The surface this binder covers is helical and mixed in character: a greasy strip of leucine, alanine, valine and phenylalanine, bordered by arginines on some sides and by acidic residues on others. A good partner has to fill the greasy strip while staying on terms with the charges around it. The target is RaiA, a ribosome-associated translation inhibitor, here from a Gemmatimonadota bacterium. Proteins of this family bind ribosomes and quiet translation. The binder is a nanobody, a single antibody domain that reaches its target mainly through three loops, CDR1, CDR2 and CDR3. All structures and binding outcomes described here come from computation; nothing was measured.

Target sequence: MRVQFAARRCSVPDSIRERAEELVGALSRFDGRMSSADVVFEEDKRVQKVEVILHIDGASPVVASAEDGEFRVALDRVVDRAARMLRRARSRASDHKAPSVSSRGDLPE

Starting nanobody: QVQLVETGGGLVQPGGSLRLSCTASGFSGDNTTATWYRQAPGKQRELVAVIIIPIGITNYTDSVRGRFTISRDNTKNMVYLQMNSLKPEDTAVYYCNVDSNKSWGQGTQVTVSS

The predicted pose of the binder on its target:
Amino acid sequence: MRVQFAARRCSVPDSIRERAEELVGALSRFDGRMSSADVVFEEDKRVQKVEVILHIDGASPVVASAEDGEFRVALDRVVDRAARMLRRARSRASDHKAPSVSSRGDLPE
Amino acid sequence: QVQLVETGGGLVQPGGSLRLSCTASGFSGDNTTATWYRQAPGKQRELVAVIIIPIGITNYTDSVRGRFTISRDNTKNMVYLQMNSLKPEDTAVYYCNVDSNKSWGQGTQVTVSS
């Protein structure tokens, strides 16, 4: 899987980019149809935000974001969220258009 | 270099349990994933379970979900696979792998038979 990075109004240390590549790349093991991912780092004042966009063949992309005072924490949190979203989306794949509740805000701890 | 040693396999009856262990030496990353695979005779190696080690998030192939649990001991750099409610179709050689490592260990044989 190809992982692409962008930074908006910030610079991202190599250690954080390397961590993102490993963690986000591993999300392909949660859905074999995943072809690529975009990771966007943004800093606004003292808030570091990380957004991940996972492109899945034959499905809508999975989009997750998280914020923290540190990129490492925001990155780990967004990967946790994205992994949980992938598991939920896969269990509902056969009935995607049914009127079922999406639990976007129901991520554990 | 990463070296992988799988242990804990054996012969068990259907419904039984086993706990597999994976020891990785030469492991240096703090951003790693661990994965268990299995290979039955005449079949390709298939994914069984994955853990994203820094945050503890897991996933499983559908045939083992609810029966198998992947975990990590952070203090010993060990990865486990707890296998409960074993079925004959779980019979295979089980392999672990860590992150992007291309080398494989010898694996550990699991045989589930009445």

Residues are numbered sequentially along each chain. In the starting model, CDR2 supplies most of the contact. Its Ile52, Ile55 and Ile57 lie along the greasy strip, touching target residues such as Ala26, Phe30, Val79 and Ala83. From CDR1, Thr35 hydrogen-bonds to the target's Arg29. Each variant below is compared with the template, meaning the best design so far.

The first variant carries the swap Asp99→Asn, in CDR3. It is expected to enhance affinity greatly, and it becomes the template. Asp99 sits near the target's Glu22, and both are negatively charged. Asn99 is neutral and makes only slight contact with the same glutamate. The likely gain is the removal of a repulsion, since no strong new bond appears.

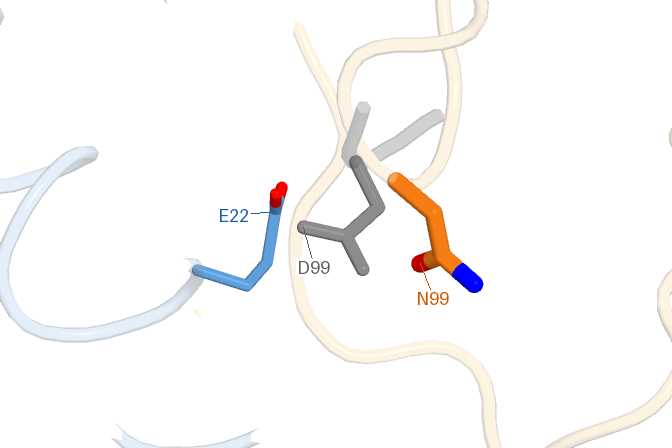
Asp99→Asn beside the target's Glu22, with the old side chain in gray, the new one in orange, target residues in blue, and the old binder laid onto the new pose. Only one of the repeated predictions is pictured each time, with dashes for its possible hydrogen bonds; only those that persist from model to model count as bonds in the text.

Next comes Ile53→Val, in CDR2, which trims a greasy side chain slightly. This variant is expected to reduce affinity greatly, so the template stays. Neither the isoleucine nor the valine keeps a lasting contact with the target, so the contacts don't explain the size of the loss.

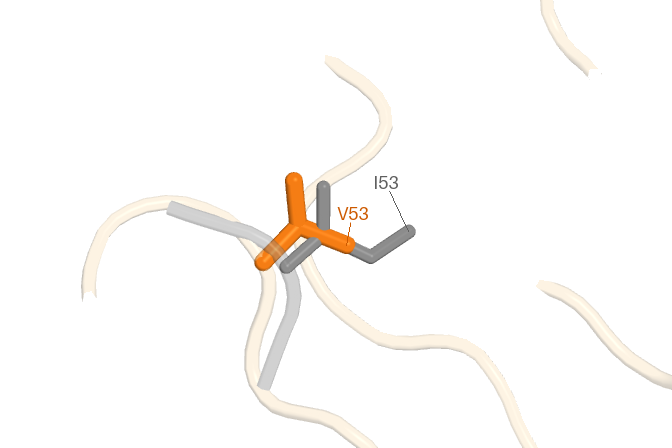
Ile53→Val in CDR2, where no target residue is close enough to be drawn.

Ser100→Gly, in CDR3, takes away a side chain altogether. The swap is expected to reduce affinity greatly and isn't kept. In the template, Ser100 hydrogen-bonds to Glu22 through its backbone, and its side chain bonds to both Glu22 and Arg29 of the target. Gly100 holds none of these, and the binder's Thr33 also loses its hydrogen bond to Glu22. Glycine has no side chain to offer a charged neighbor, which probably accounts for part of the damage.

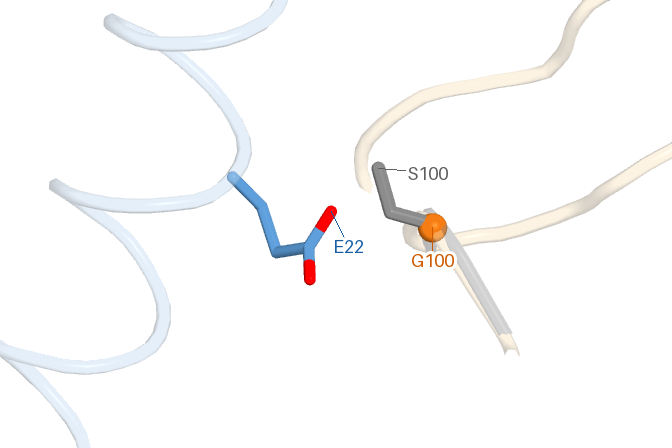
Ser100→Gly near the target's Glu22, with the old binder laid onto the new pose.

In Thr58→Ile, a polar CDR2 residue becomes a greasy one. A large reduction in affinity is expected, and the template is unchanged. Thr58 hydrogen-bonds through its backbone to the target's Arg87. Ile58 only grazes Arg87 and Phe30, the binder shifts on the surface, and neighboring Ile57 loses its contact with Arg84. The extra greasy bulk seems to cost more in placement than it returns in contact.

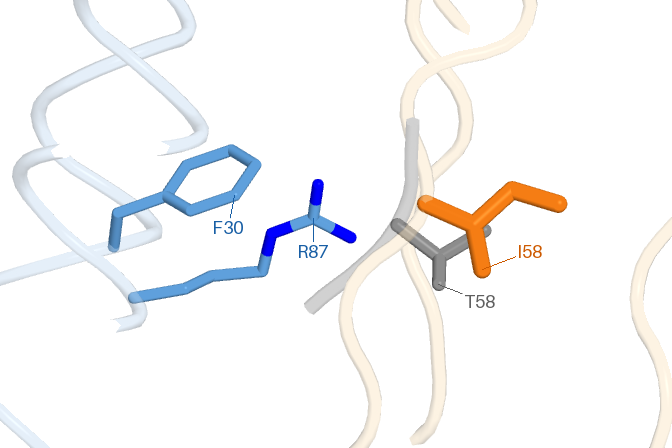
Thr58→Ile, with the target's Phe30 and Arg87.

Ile55→Arg puts a long, positively charged side chain in the middle of CDR2. This variant, too, is expected to reduce affinity greatly, and it is dropped. Ile55 rests against the target's Asp76, Val79 and Asp80. With arginine there, the model doesn't settle on a trustworthy arrangement, so no new contacts can be read. Two nearby aspartates might seem to invite a positive charge, but the bulk and charge of arginine probably suit the greasy part of this spot poorly.

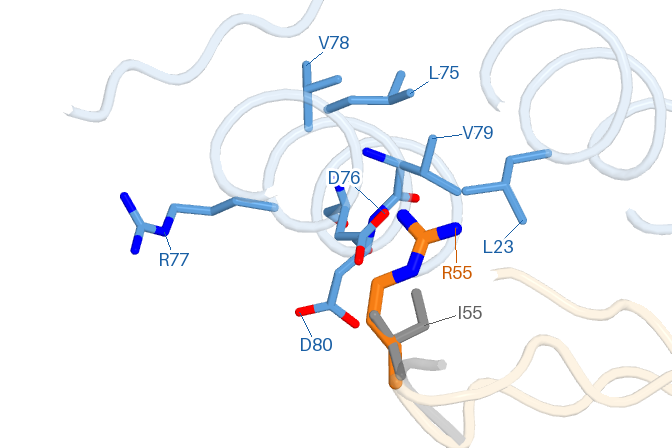
Ile55→Arg over the target's Asp76, Val79 and Asp80, with the variant laid onto the template's pose.

The swap Asn31→Leu falls in CDR1. It is expected to enhance affinity, and the variant becomes the new template, now carrying Asn99 and Leu31. Neither Asn31 nor Leu31 has a lasting contact with the target. Elsewhere, Ile52 gains contact with the target's Ala26 while Thr32 loses contact with Leu23. Those small trades don't clearly explain the improvement.

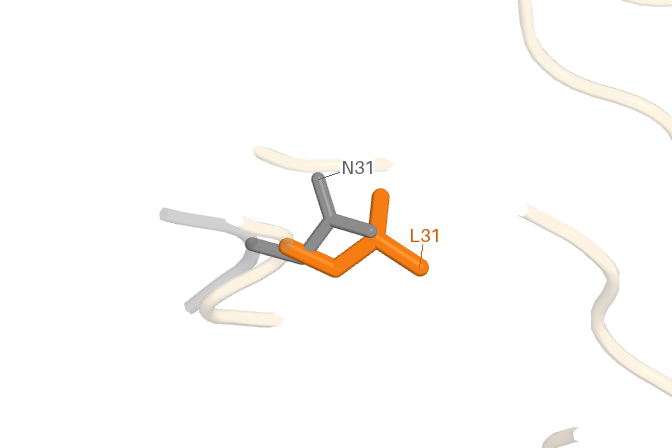
Asn31→Leu in CDR1, where no target residue is close enough to be drawn.

Asn99→Lys returns to the CDR3 position beside Glu22, this time with a positive charge. Affinity is expected to stay about the same, so the template holds. Lys99 does form a salt bridge with Glu22, where Asn99 made only light contact. But the binder shifts, and both Thr33 and the backbone of Ser100 give up their hydrogen bonds to that same glutamate. Thr32 picks up a bond to it instead. The new attraction is probably offset by the bonds it displaces.

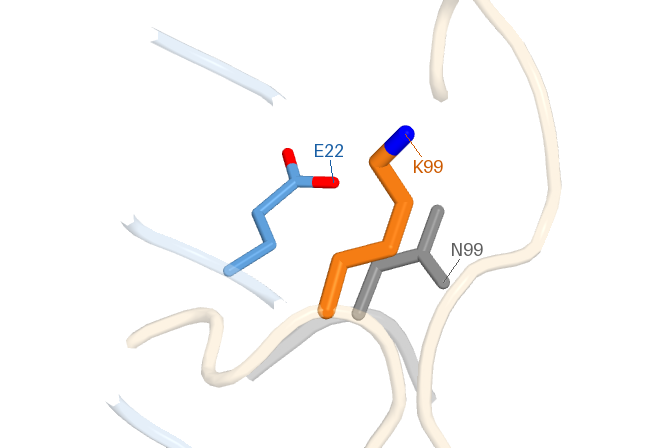
Asn99→Lys facing the target's Glu22.

Asn59→Thr, in CDR2, is expected to reduce affinity, and the template stays in place. The side chain of Asn59 hydrogen-bonds to the backbone of the target's Arg29 and also to Arg90, while resting against Phe30. Thr59 still touches Arg29 and Phe30 but makes neither bond. Thr35 and Ser100 lose their hydrogen bonds to Arg29 as well. Threonine is polar too, but its shorter side chain probably can't replace what asparagine does here.

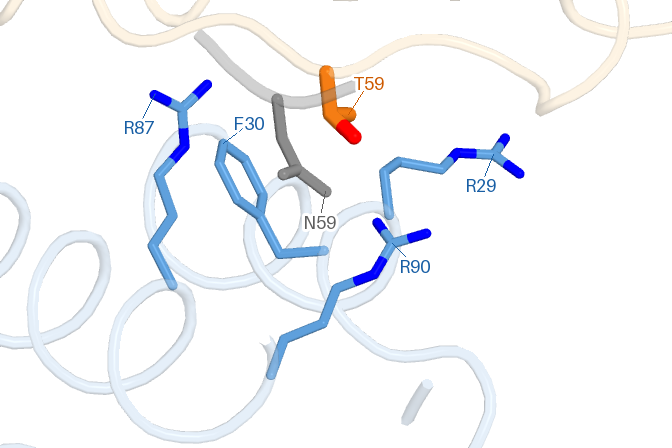
Asn59→Thr, with the target's Arg29, Phe30, Arg87 and Arg90.

At position 99 once more, Asn99→Leu tries a greasy side chain. The variant is expected to reduce affinity and isn't carried forward. Leu99 lightly touches Glu22, as Asn99 does, and adds an equally light touch on Arg29. A greasy side chain has little to offer two charged residues, which may be why the extra contact doesn't help.

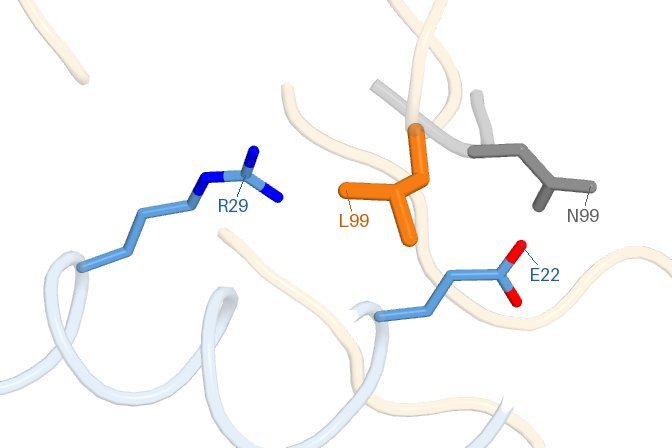
Asn99→Leu near the target's Glu22 and Arg29, with the old binder laid onto the new pose.

Val50→Leu makes a CDR2 side chain slightly larger. It is expected to reduce affinity, leaving the template as it was. Val50 lies against the target's Arg29 and Phe30; Leu50 keeps both and adds Ala26. Around it, though, Thr35 and Ser100 lose their hydrogen bonds to Arg29, and Ile57 loses contact with Arg87, although Tyr37 gains a bond to Arg29. The added bulk probably disturbs a tightly fitted neighborhood.

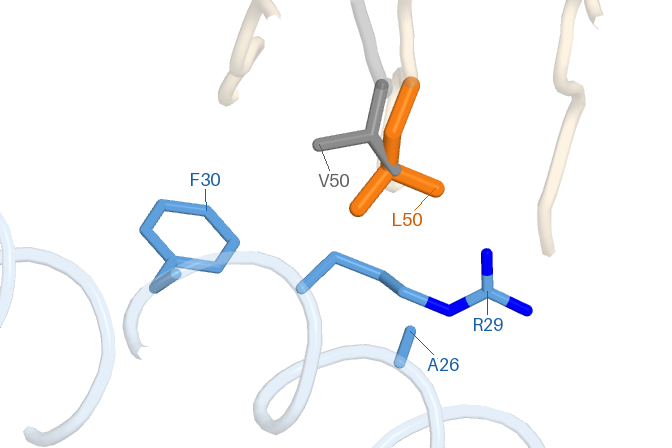
Val50→Leu, with the target's Ala26, Arg29 and Phe30.

Val50→Glu places a negative charge at the same position. Here the expected reduction in affinity is large, and the swap is discarded. The model gives no dependable arrangement, so the fate of the contacts with Arg29 and Phe30 is unclear. Glutamate could in principle attract Arg29, but a charged group is a poor match for greasy Phe30, and that may weigh more.

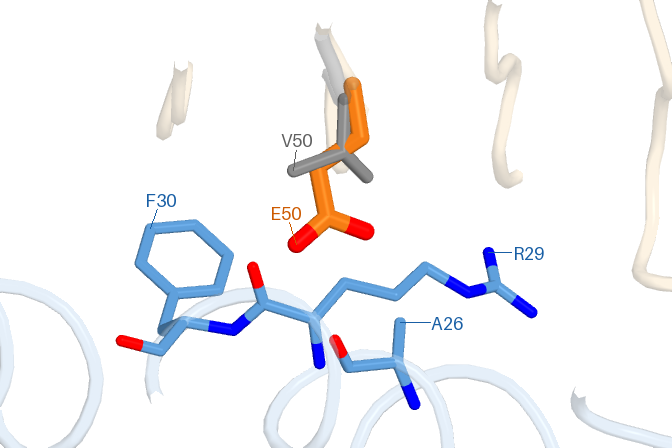
Val50→Glu near the target's Ala26, Arg29 and Phe30, with the variant laid onto the template's pose.

With Ile55→Asp, the middle of CDR2 receives a negative charge. The variant is expected to reduce affinity greatly, and the template remains. Ile55 touches Val79 and the two aspartates, Asp76 and Asp80; for Asp55 the model offers no reliable placement. Like charges repel, so a third aspartate beside those two is probably unwelcome.

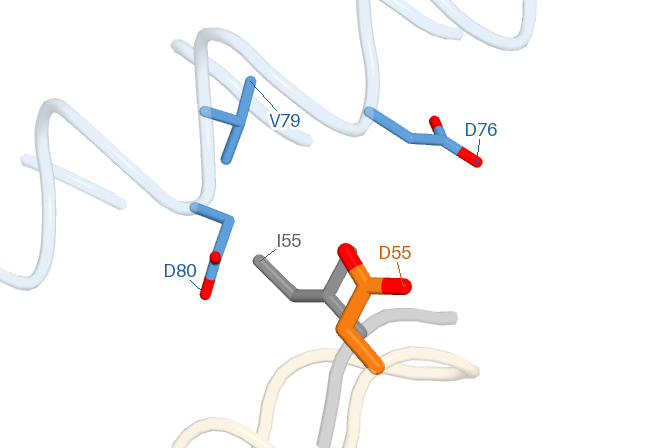
Ile55→Asp beside the target's Asp76, Val79 and Asp80, with the variant laid onto the template's pose.

Ile52→Thr swaps a greasy CDR2 side chain for a smaller, polar one. It is expected to reduce affinity greatly and goes no further. Ile52 nestles among the target's Ala26, Phe30 and Val79, whereas Thr52 touches only Leu23. The binder shifts, and Val50, Pro54 and Ile55 each lose a contact. New polar contacts do form, including a salt bridge from the binder's Asp30 to the target's Arg72, but they don't appear to make up for the lost greasy packing.

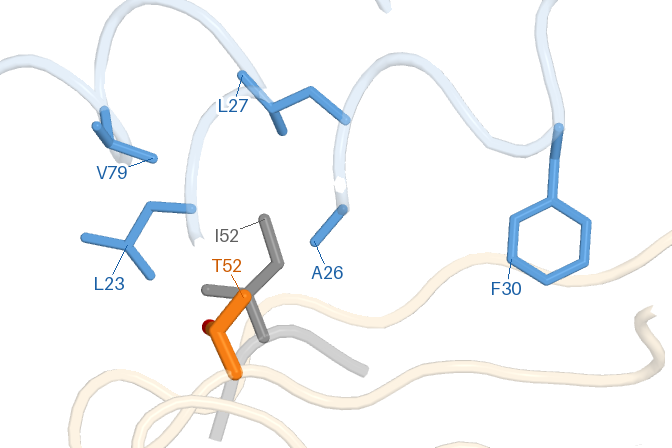
Ile52→Thr, with the target's Leu23, Ala26, Leu27, Phe30 and Val79.

Thr32→Leu, in CDR1, goes the other way, from small and polar to larger and greasy. The swap is expected to enhance affinity, and the variant becomes the template, with Asn99, Leu31 and Leu32 together. Thr32 had only glancing contact with Glu22 and Leu23. Leu32 lies more firmly against Arg19 and Glu22. Its larger side chain probably covers more of the surface, including the carbon-rich stems of those charged residues.

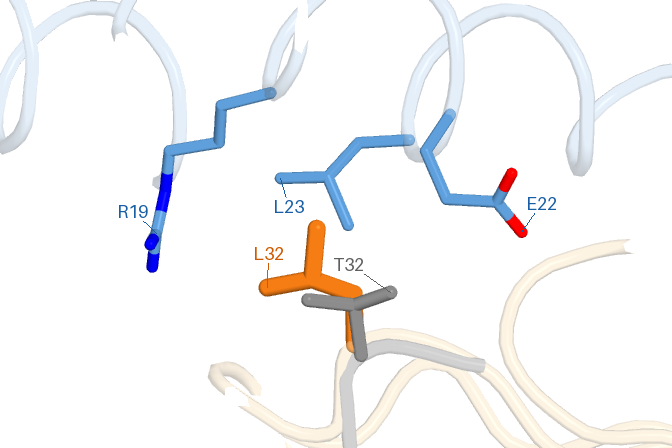
Thr32→Leu, with the target's Arg19, Glu22 and Leu23.

Ile55→His brings a polar, aromatic ring to the middle of CDR2. Affinity is expected to hold roughly steady, so the template is kept. His55 stays against Asp76 and Asp80 but gives up Val79, while Pro54 gains contact with Asp76. A ring that can sit beside acidic residues may balance the lost greasy contact.

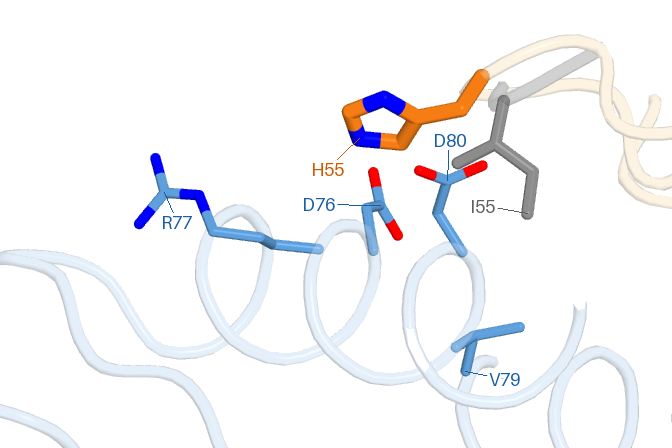
Ile55→His, with the target's Asp76, Arg77, Val79 and Asp80.

Asn59→Arg exchanges a compact polar side chain for a long, charged one. A large reduction in affinity is expected, and the template stands. Asn59 hydrogen-bonds to the backbone of Arg29 and touches Phe30; with Arg59, no trustworthy arrangement emerges. This part of the target already holds several arginines, so another positive charge probably meets repulsion.

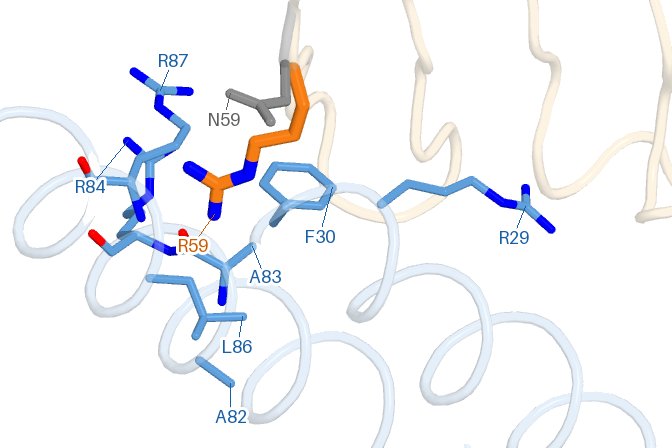
Asn59→Arg near the target's Arg29, Phe30, Arg84 and Arg87, with the variant laid onto the template's pose.

Ile52→Gln keeps some length at position 52 but makes it polar. This variant is expected to reduce affinity greatly, and it isn't adopted. Ile52 sits against Ala26, Phe30 and Val79, and the model finds no convincing placement once glutamine replaces it. A polar amide is probably a poor fit among greasy neighbors.

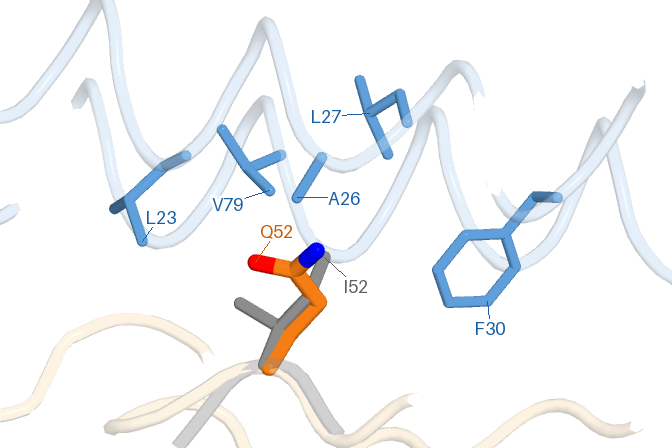
Ile52→Gln near the target's Leu23, Ala26, Phe30 and Val79, with the variant laid onto the template's pose.

Ile52→Gly removes the side chain at that position. It is expected to reduce affinity greatly, and the template is retained. The contacts with Ala26, Phe30 and Val79 disappear, and the binder lands in a different pose, where Gly52 just brushes the target's Asp38. Without a greasy side chain here, the original placement probably loses an anchor.

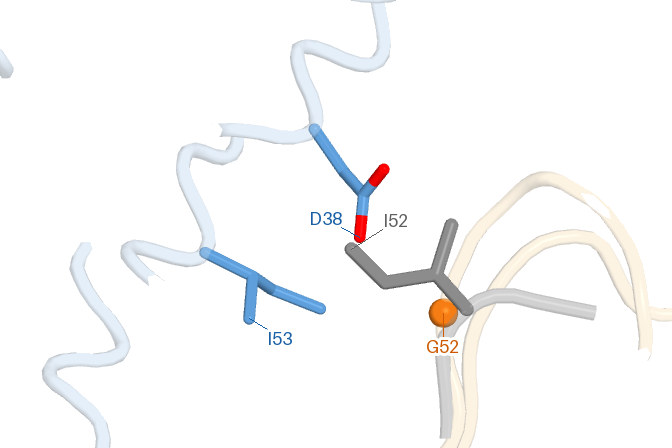
Ile52→Gly, with the target's Asp38 and Ile53 and the old binder laid onto the new pose.

That makes the Thr32→Leu variant the best design overall. It differs from the start by Asp99→Asn, Asn31→Leu and Thr32→Leu, and is expected to bind far more strongly than the starting nanobody.

Final design: QVQLVETGGGLVQPGGSLRLSCTASGFSGDLLTATWYRQAPGKQRELVAVIIIPIGITNYTDSVRGRFTISRDNTKNMVYLQMNSLKPEDTAVYYCNVNSNKSWGQGTQVTVSS

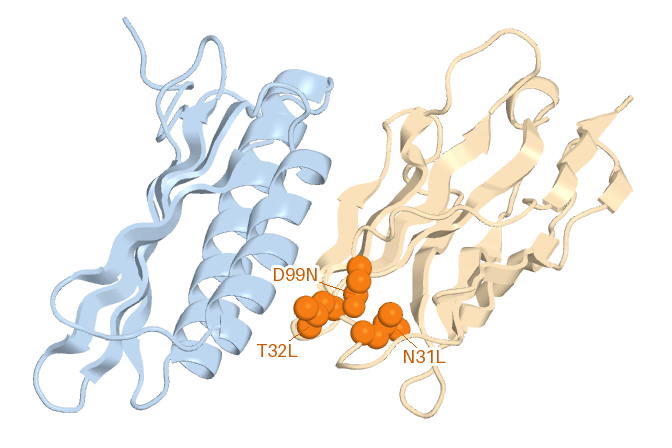
The whole final complex, with the target in pale blue, the binder in pale orange, and the side chains that differ from the start as orange spheres.

What this target wants, as far as these predictions go, is a greasy CDR2 framed by well-placed polar contacts. Position 52 carries the center: isoleucine is favored against Ala26, Phe30 and Val79, and threonine, glutamine and glycine all fare far worse. Position 50 favors compact valine; leucine is worse and glutamate much worse. Position 55 accepts isoleucine or histidine, but neither arginine nor aspartate.

At position 59, asparagine is favored for its hydrogen bond to the backbone of Arg29, and neither threonine nor arginine replaces it. Thr58 and Ser100 also look worth keeping, each judged from one swap. Near Glu22, position 99 should avoid a negative charge: neutral asparagine and positive lysine come out about level, with leucine behind. In CDR1, leucine is favored at position 32, where it covers Arg19 and Glu22. Leucine at 31 and isoleucine at 53 are favored too, though the contacts don't show why.